The starting design was an antibody Fv modelled against an endospore appendages core domain-containing protein from Legionellaceae, with loops from both its chains resting on the target's strands. All the structures and outcomes described here were predicted by computer, and none was measured in an experiment.

Target sequence: MMKQLNILFLTISMLFTAHQAQAMNLDLAPKGDKVLTNNTMWTIHATCHIHASSAKKTIKIHGVKNNSQVNGKSLNAGQTTSMTVYAEKTVQVTAEPGAQVSIMNLSNEAVQAVCST

Starting design: VH: QVQLVQSGAEVKKPGASVKVSCKASGYTSKFPNFNWVRQAPGQGLEWMGWIIASTGTANYAQKVQGRVTMTADTSTSTAYMDLRSLRSDDTAVYYCAREDIILDGDEAEFVYVWGQGTTVTVSS VL: DIVMTQTPLSLSVTPGQPASISCKSSQSLYYEDFVEELYWYLQKPGQPPQLLIYEVSNRDSGVPDRFSGSGSGTDFTLKISRVEAEDVGIYYCMQAYTKRHTFGQGTKVEIK

Binder residues are marked HC (heavy chain) or LC (light chain) and numbered sequentially along each chain; unmarked residues belong to the target.

The first light-chain loop lay along a target strand, with LC D33 and LC V35 pairing backbone to backbone with T84 and S82. Between them, LC F34 rested against V70, K73, T81 and M83. Salt bridges joined LC D33 to K89 and LC E55 to K60. On the heavy side, HC F31 covered a patch around H62 and V64, while HC I101 met K60 and M104. A script chose the substitutions, applying each round's set to the best design so far, the working design.

Round 1 combined HC P32Y with LC K99E, and predicted affinity rose. The proline had made no lasting contact, whereas the tyrosine leaned on H62, taking over that packing from HC F31. At LC 99, a lysine that only grazed Q79 gave way to a glutamate that lay against it and hydrogen-bonded to N76. Reversing this charge may also have suited a site rich in lysines. Either substitution could have driven the gain, and both were carried forward.

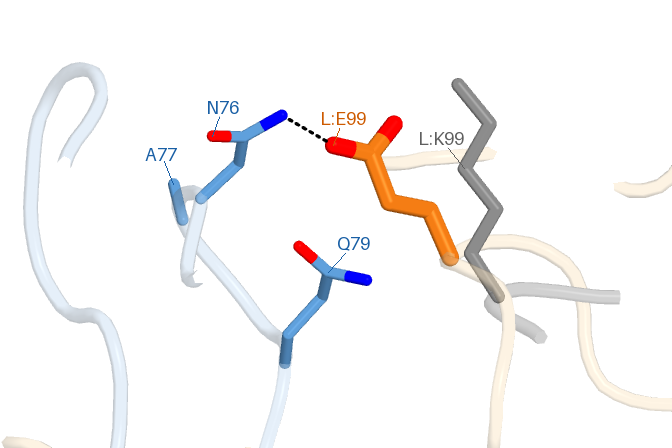
LC K99E beside target N76, A77 and Q79, with the old side chain in gray, the new one in orange and target residues in blue. Each close-up shows one of several predicted models, with close polar atoms joined by dashes; the description keeps to bonds found in a majority of the models.

In round 2, LC E37Q, LC Y97D and LC T98S together improved the modelled interface. LC Y97 had rested against K73, and the aspartate formed a salt bridge with that lysine instead, a plausible source of the gain. LC Q37 traded a hydrogen bond to the S82 backbone for packing against T80 and T81, while LC 98 stayed at the fringe near Q79. Although LC Y31 lost its hydrogen bonds to the target backbone, all three substitutions entered the working design.

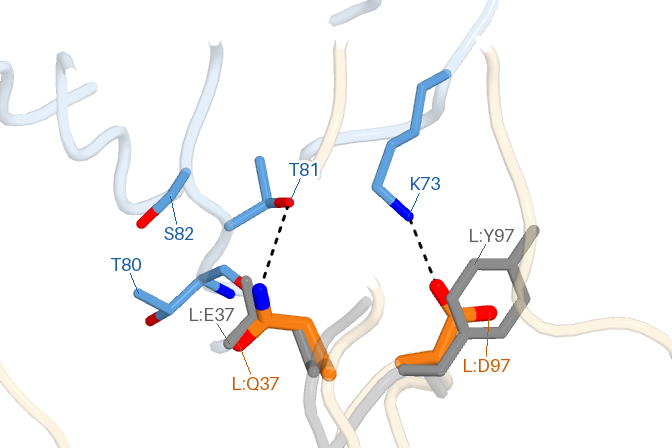
LC E37Q and LC Y97D with target K73, T80, T81 and S82.

Round 3 tried HC W50F and LC Y31L, which were predicted to be tolerated, with no clear gain. Phenylalanine covered A77 and G78 as tryptophan had, and leucine kept the tyrosine's contact with K73. Smaller hydrophobic side chains seemed able to do both jobs, but neither was kept.

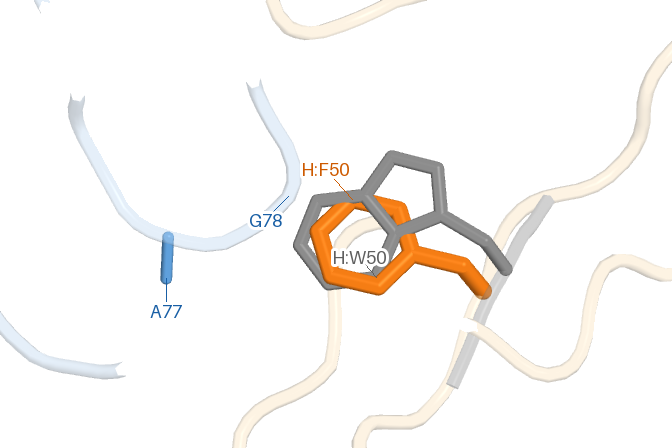
HC W50F next to target A77 and G78.

With HC Y112D, LC F34W and LC Y39E in round 4, predicted affinity fell sharply. The tryptophan kept the phenylalanine's partners, reached I61 and S82, and hydrogen-bonded to the V70 backbone. The two tyrosines had only brushed K60, and their acidic replacements found no stable partner on the target. Those tyrosines may have supported the antibody's own loops, or the larger ring may have shifted the fit, since HC Y32 also left H62. The set was discarded.

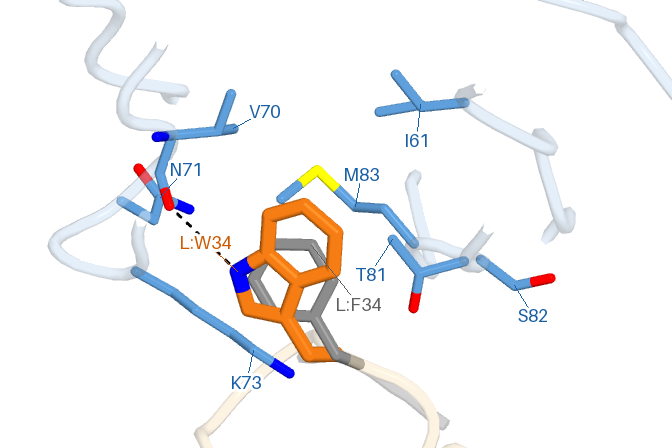
LC F34W among target I61, V70, K73, T81, S82 and M83.

Round 5 paired HC I52V with HC F110Q and left predicted affinity about level. Valine drew back from V64 and A77, and glutamine only skimmed K60 and L106, where the phenylalanine had sat. HC I101 picked up contacts with K60 and L106, perhaps compensating. The working design stayed as it was.

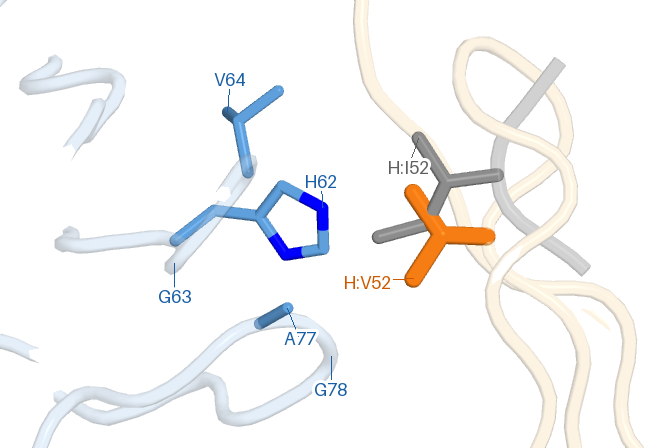
HC I52V near target H62, V64, A77 and G78.

HC I52V returned in round 6 alongside LC V35I, and this design was predicted to bind more tightly. HC V52 again loosened its hold on V64 and A77, while HC T57 settled against A77. LC I35 preserved both the backbone pairing and the packing with S82. Isoleucine is β-branched like valine, so it may have added nonpolar surface while still favoring an extended backbone, though it was never tested alone. Both substitutions were kept.

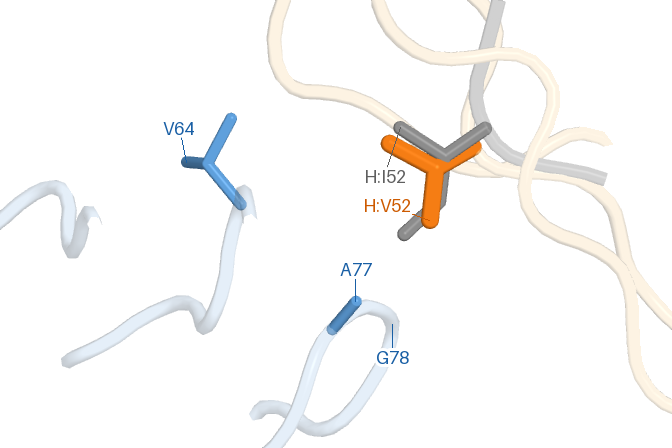
HC I52V with target V64, A77 and G78, the old binder superimposed on the new pose.

Round 7 introduced HC V52A and LC F34V, and predicted affinity increased. The alanine had no persistent target contact, and LC V34 let go of V70 while retaining K73, T81 and M83. Nearby, LC E32 gained a backbone hydrogen bond to N71 and a salt bridge with K89. Trimming bulk may have let the light-chain loop seat more comfortably, a reading consistent with the tryptophan result in round 4. The pair joined the working design.

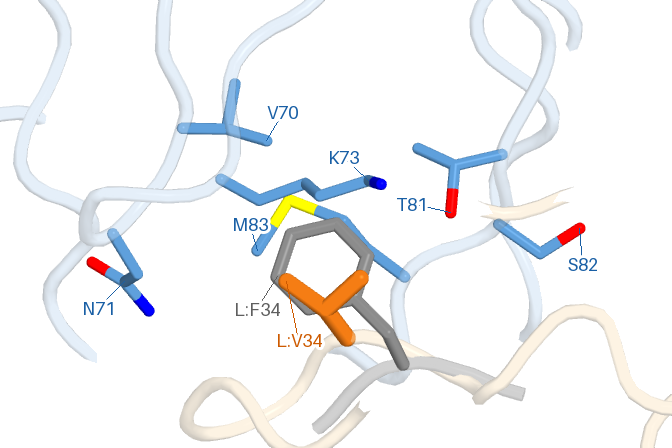
LC F34V among target V70, N71, K73, T81 and M83.

In round 8, HC F110H and LC I35Y made the modelled interface deteriorate badly. Histidine, like the phenylalanine before it, hardly reached K60. The tyrosine kept the S82 pairing, hydrogen-bonded to T58 and T84, and spread across M83 and T84. These added contacts did not explain the decline, and the pair was dropped.

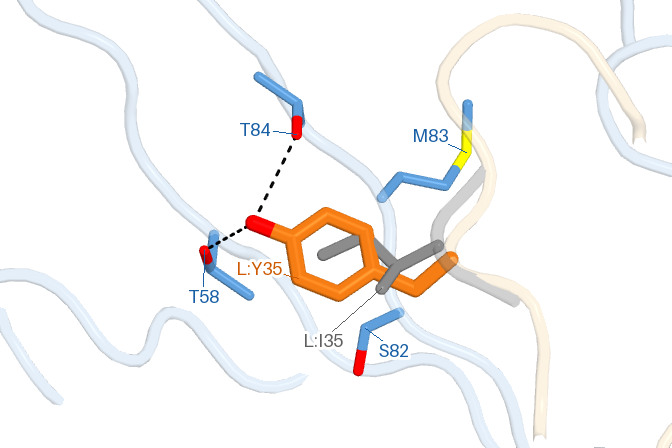
LC I35Y alongside target T58, S82, M83 and T84.

Predicted affinity held steady in round 9, which tested HC T55I and HC F110Y. Isoleucine turned a glancing contact with V64 into firmer packing, while the tyrosine remained on the margin of K60. Nothing else in the interface changed, and neither substitution was adopted.

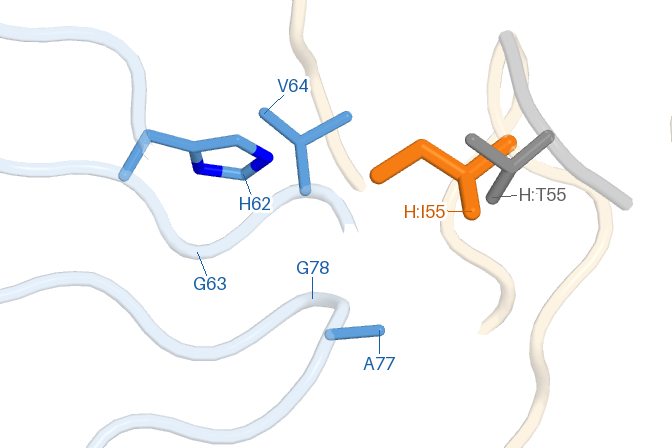
HC T55I near target H62, V64 and A77.

Round 10 brought HC I101L, LC D33N and LC D97R, a set predicted to be severely damaging. Leucine kept the isoleucine's contacts with K60, M104 and L106. LC N33 still paired with the T84 backbone but lost the salt bridge to K89, as did its neighbor LC E32. LC R97 replaced the acidic partner of K73 with a positive charge. Lost charge pairing was the likeliest explanation, and the working design was retained.

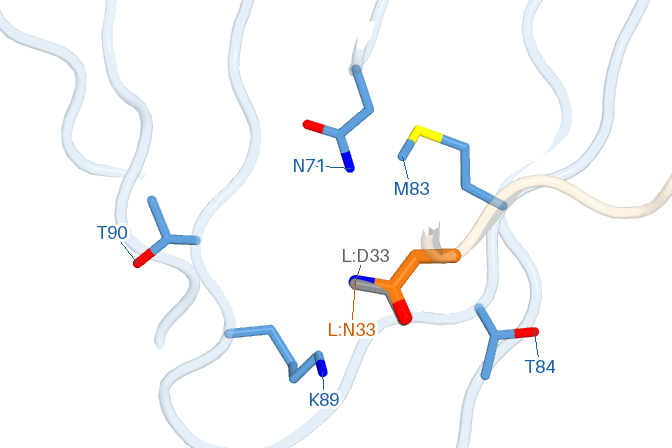
LC D33N with target N71, T84 and K89.

HC F31L and HC G105D, in round 11, made little difference to predicted affinity. Leucine held on to H62 but gave up V64 and S102, and the aspartate stayed as loosely associated with K31 as the glycine had been, forming no salt bridge. The full reach of the aromatic ring appeared dispensable, but the pair was not carried forward.

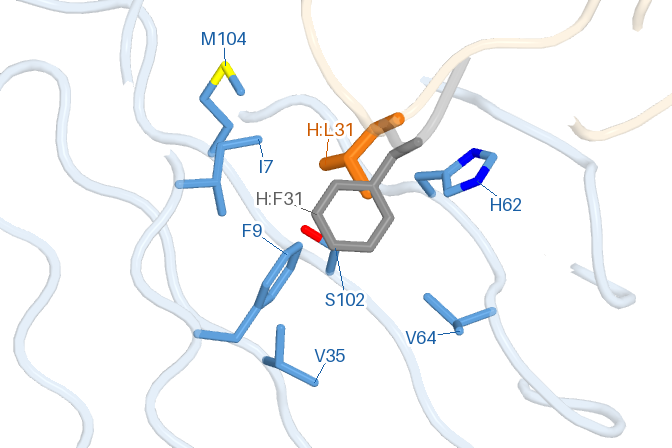
HC F31L facing target V35, H62, V64 and S102.

Round 12 made HC Y32K and LC Y31K, and the variant was predicted to bind far more weakly. HC K32 lost the tyrosine's contact with H62. LC K31 still lay against G72 and K73, but now placed a positive charge beside a target lysine. Lost packing, repulsion or both could have been responsible, and the tyrosines stayed.

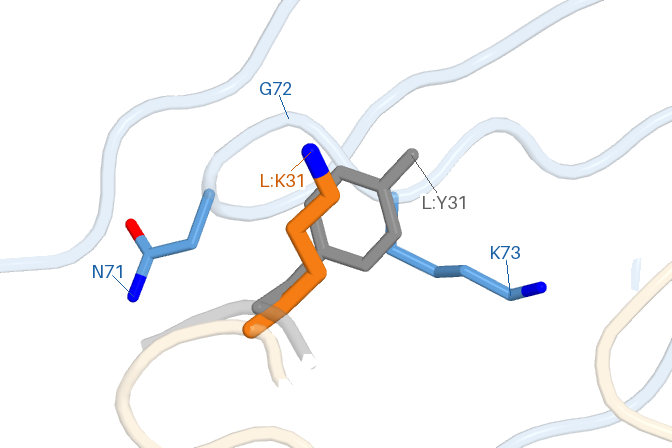
LC Y31K beside target N71, G72 and K73.

After HC T57D and LC D97F in round 13, predicted affinity decreased steeply. HC 57 remained at the edge of A77. The phenylalanine rested against K73, much as the original tyrosine had, but forfeited the aspartate's salt bridge and its backbone hydrogen bond to Q79. This suggested that K73 was better served by a charge partner than by a ring. Neither substitution was kept.

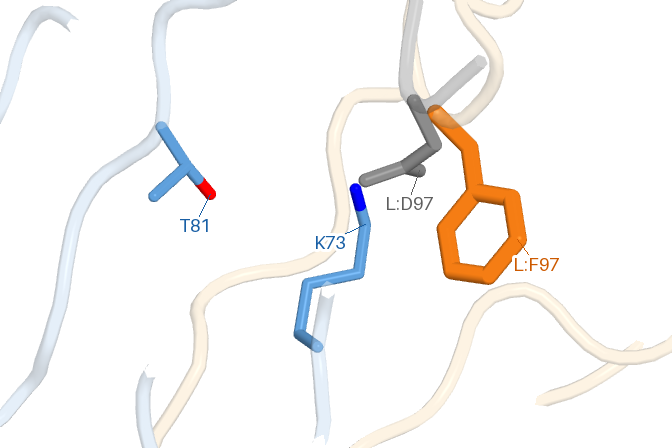
LC D97F with target K73 and T81.

Round 14 combined LC Y31H, LC E55K and LC D97N, and predicted affinity fell a long way. The variant could not be placed reliably on the target, so its contacts were unknown. In the working design, LC Y31 had covered G72 and K73, while LC E55 and LC D97 had formed salt bridges with K60 and K73. Reversing one acid and neutralizing the other plausibly removed important anchors, and the set was rejected.

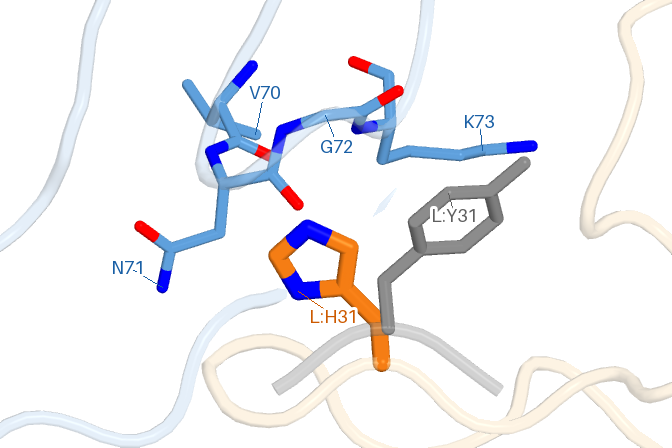
LC Y31H near target V70, N71, G72 and K73, the variant superimposed on the earlier design's pose.

In round 15, LC Y31R, LC Q37R and LC E99Q were predicted to be strongly damaging. LC R31 kept the contacts with G72 and K73. LC R37 engaged T80 in place of T81 and brought its positive charge close to K60, while LC Q99 held Q79 but lost N76. Each substitution made the binder more positive, probably a poor match for this surface, and none was retained.

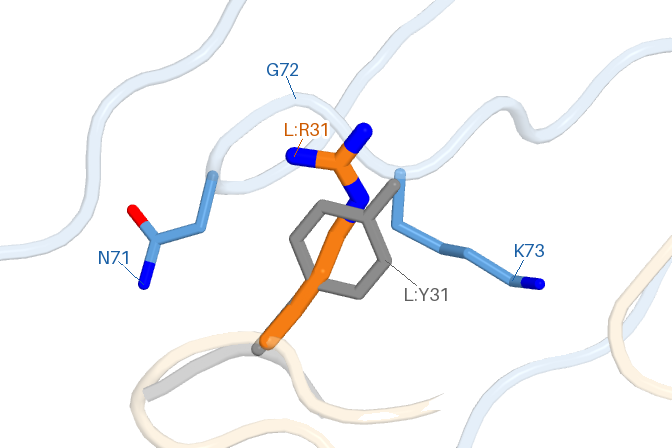
LC Y31R with target N71, G72 and K73, the old binder superimposed on the new pose.

Round 16 tested LC I35E with LC S98T, and the modelled interface deteriorated markedly. Glutamate preserved the S82 contacts and added hydrogen bonds to T81 and T84, while LC 98 stayed peripheral. Elsewhere, LC E32 lost its salt bridge with K89, and HC L103 came away from K31 and M104. As in round 8, extra hydrogen bonds at LC 35 came with a worse outcome, hinting that a compact, branched side chain suited it better. The pair was set aside.

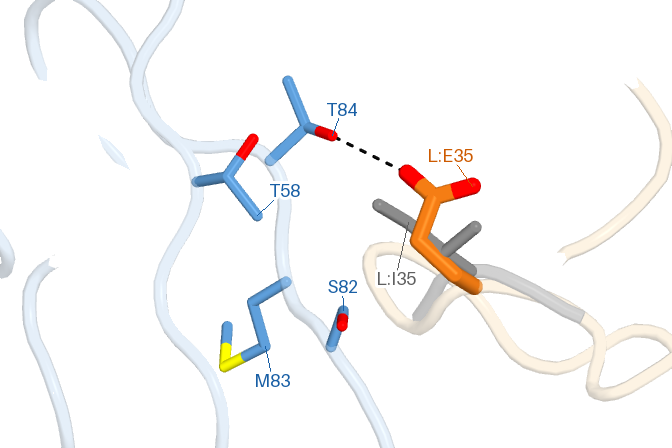
LC I35E alongside target T58, S82, M83 and T84.

The best design overall was the one from round 7, which had a confidently modelled interface and was predicted to bind far more tightly than the start. It carried HC P32Y, HC I52A, LC F34V, LC V35I, LC E37Q, LC Y97D, LC T98S and LC K99E.

Final design: VH: QVQLVQSGAEVKKPGASVKVSCKASGYTSKFYNFNWVRQAPGQGLEWMGWIAASTGTANYAQKVQGRVTMTADTSTSTAYMDLRSLRSDDTAVYYCAREDIILDGDEAEFVYVWGQGTTVTVSS VL: DIVMTQTPLSLSVTPGQPASISCKSSQSLYYEDVIEQLYWYLQKPGQPPQLLIYEVSNRDSGVPDRFSGSGSGTDFTLKISRVEAEDVGIYYCMQADSERHTFGQGTKVEIK

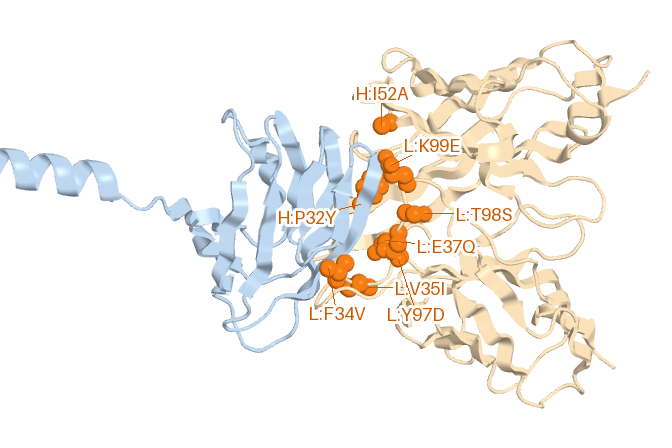
The final complex, with the target in pale blue, the binder in pale orange and side chains that differ from the start as orange spheres.

Because substitutions always came in groups, the preferences of single positions remained inferences. Most consistently, the predictions favored acids facing the target's lysines: LC D97 at K73, LC E55 at K60, and LC E32 and LC D33 at K89. They also favored glutamate at LC 99, near N76 and Q79, and compact β-branched residues at LC 34 and LC 35, in the loop whose backbone paired with S82 and T84.

On the heavy chain, the predictions favored tyrosine at HC 32 against H62, a small residue at HC 52, and aliphatic side chains at HC 101 and HC 103 over M104. Smaller hydrophobic residues were tolerated at HC 31, HC 50 and LC 31. The features to avoid were those of the poorest predicted binders: added positive charge near K60 or K73, loss of the salt-bridging acids, tryptophan at LC 34, tyrosine or glutamate at LC 35, and acids replacing the tyrosines at HC 112 and LC 39.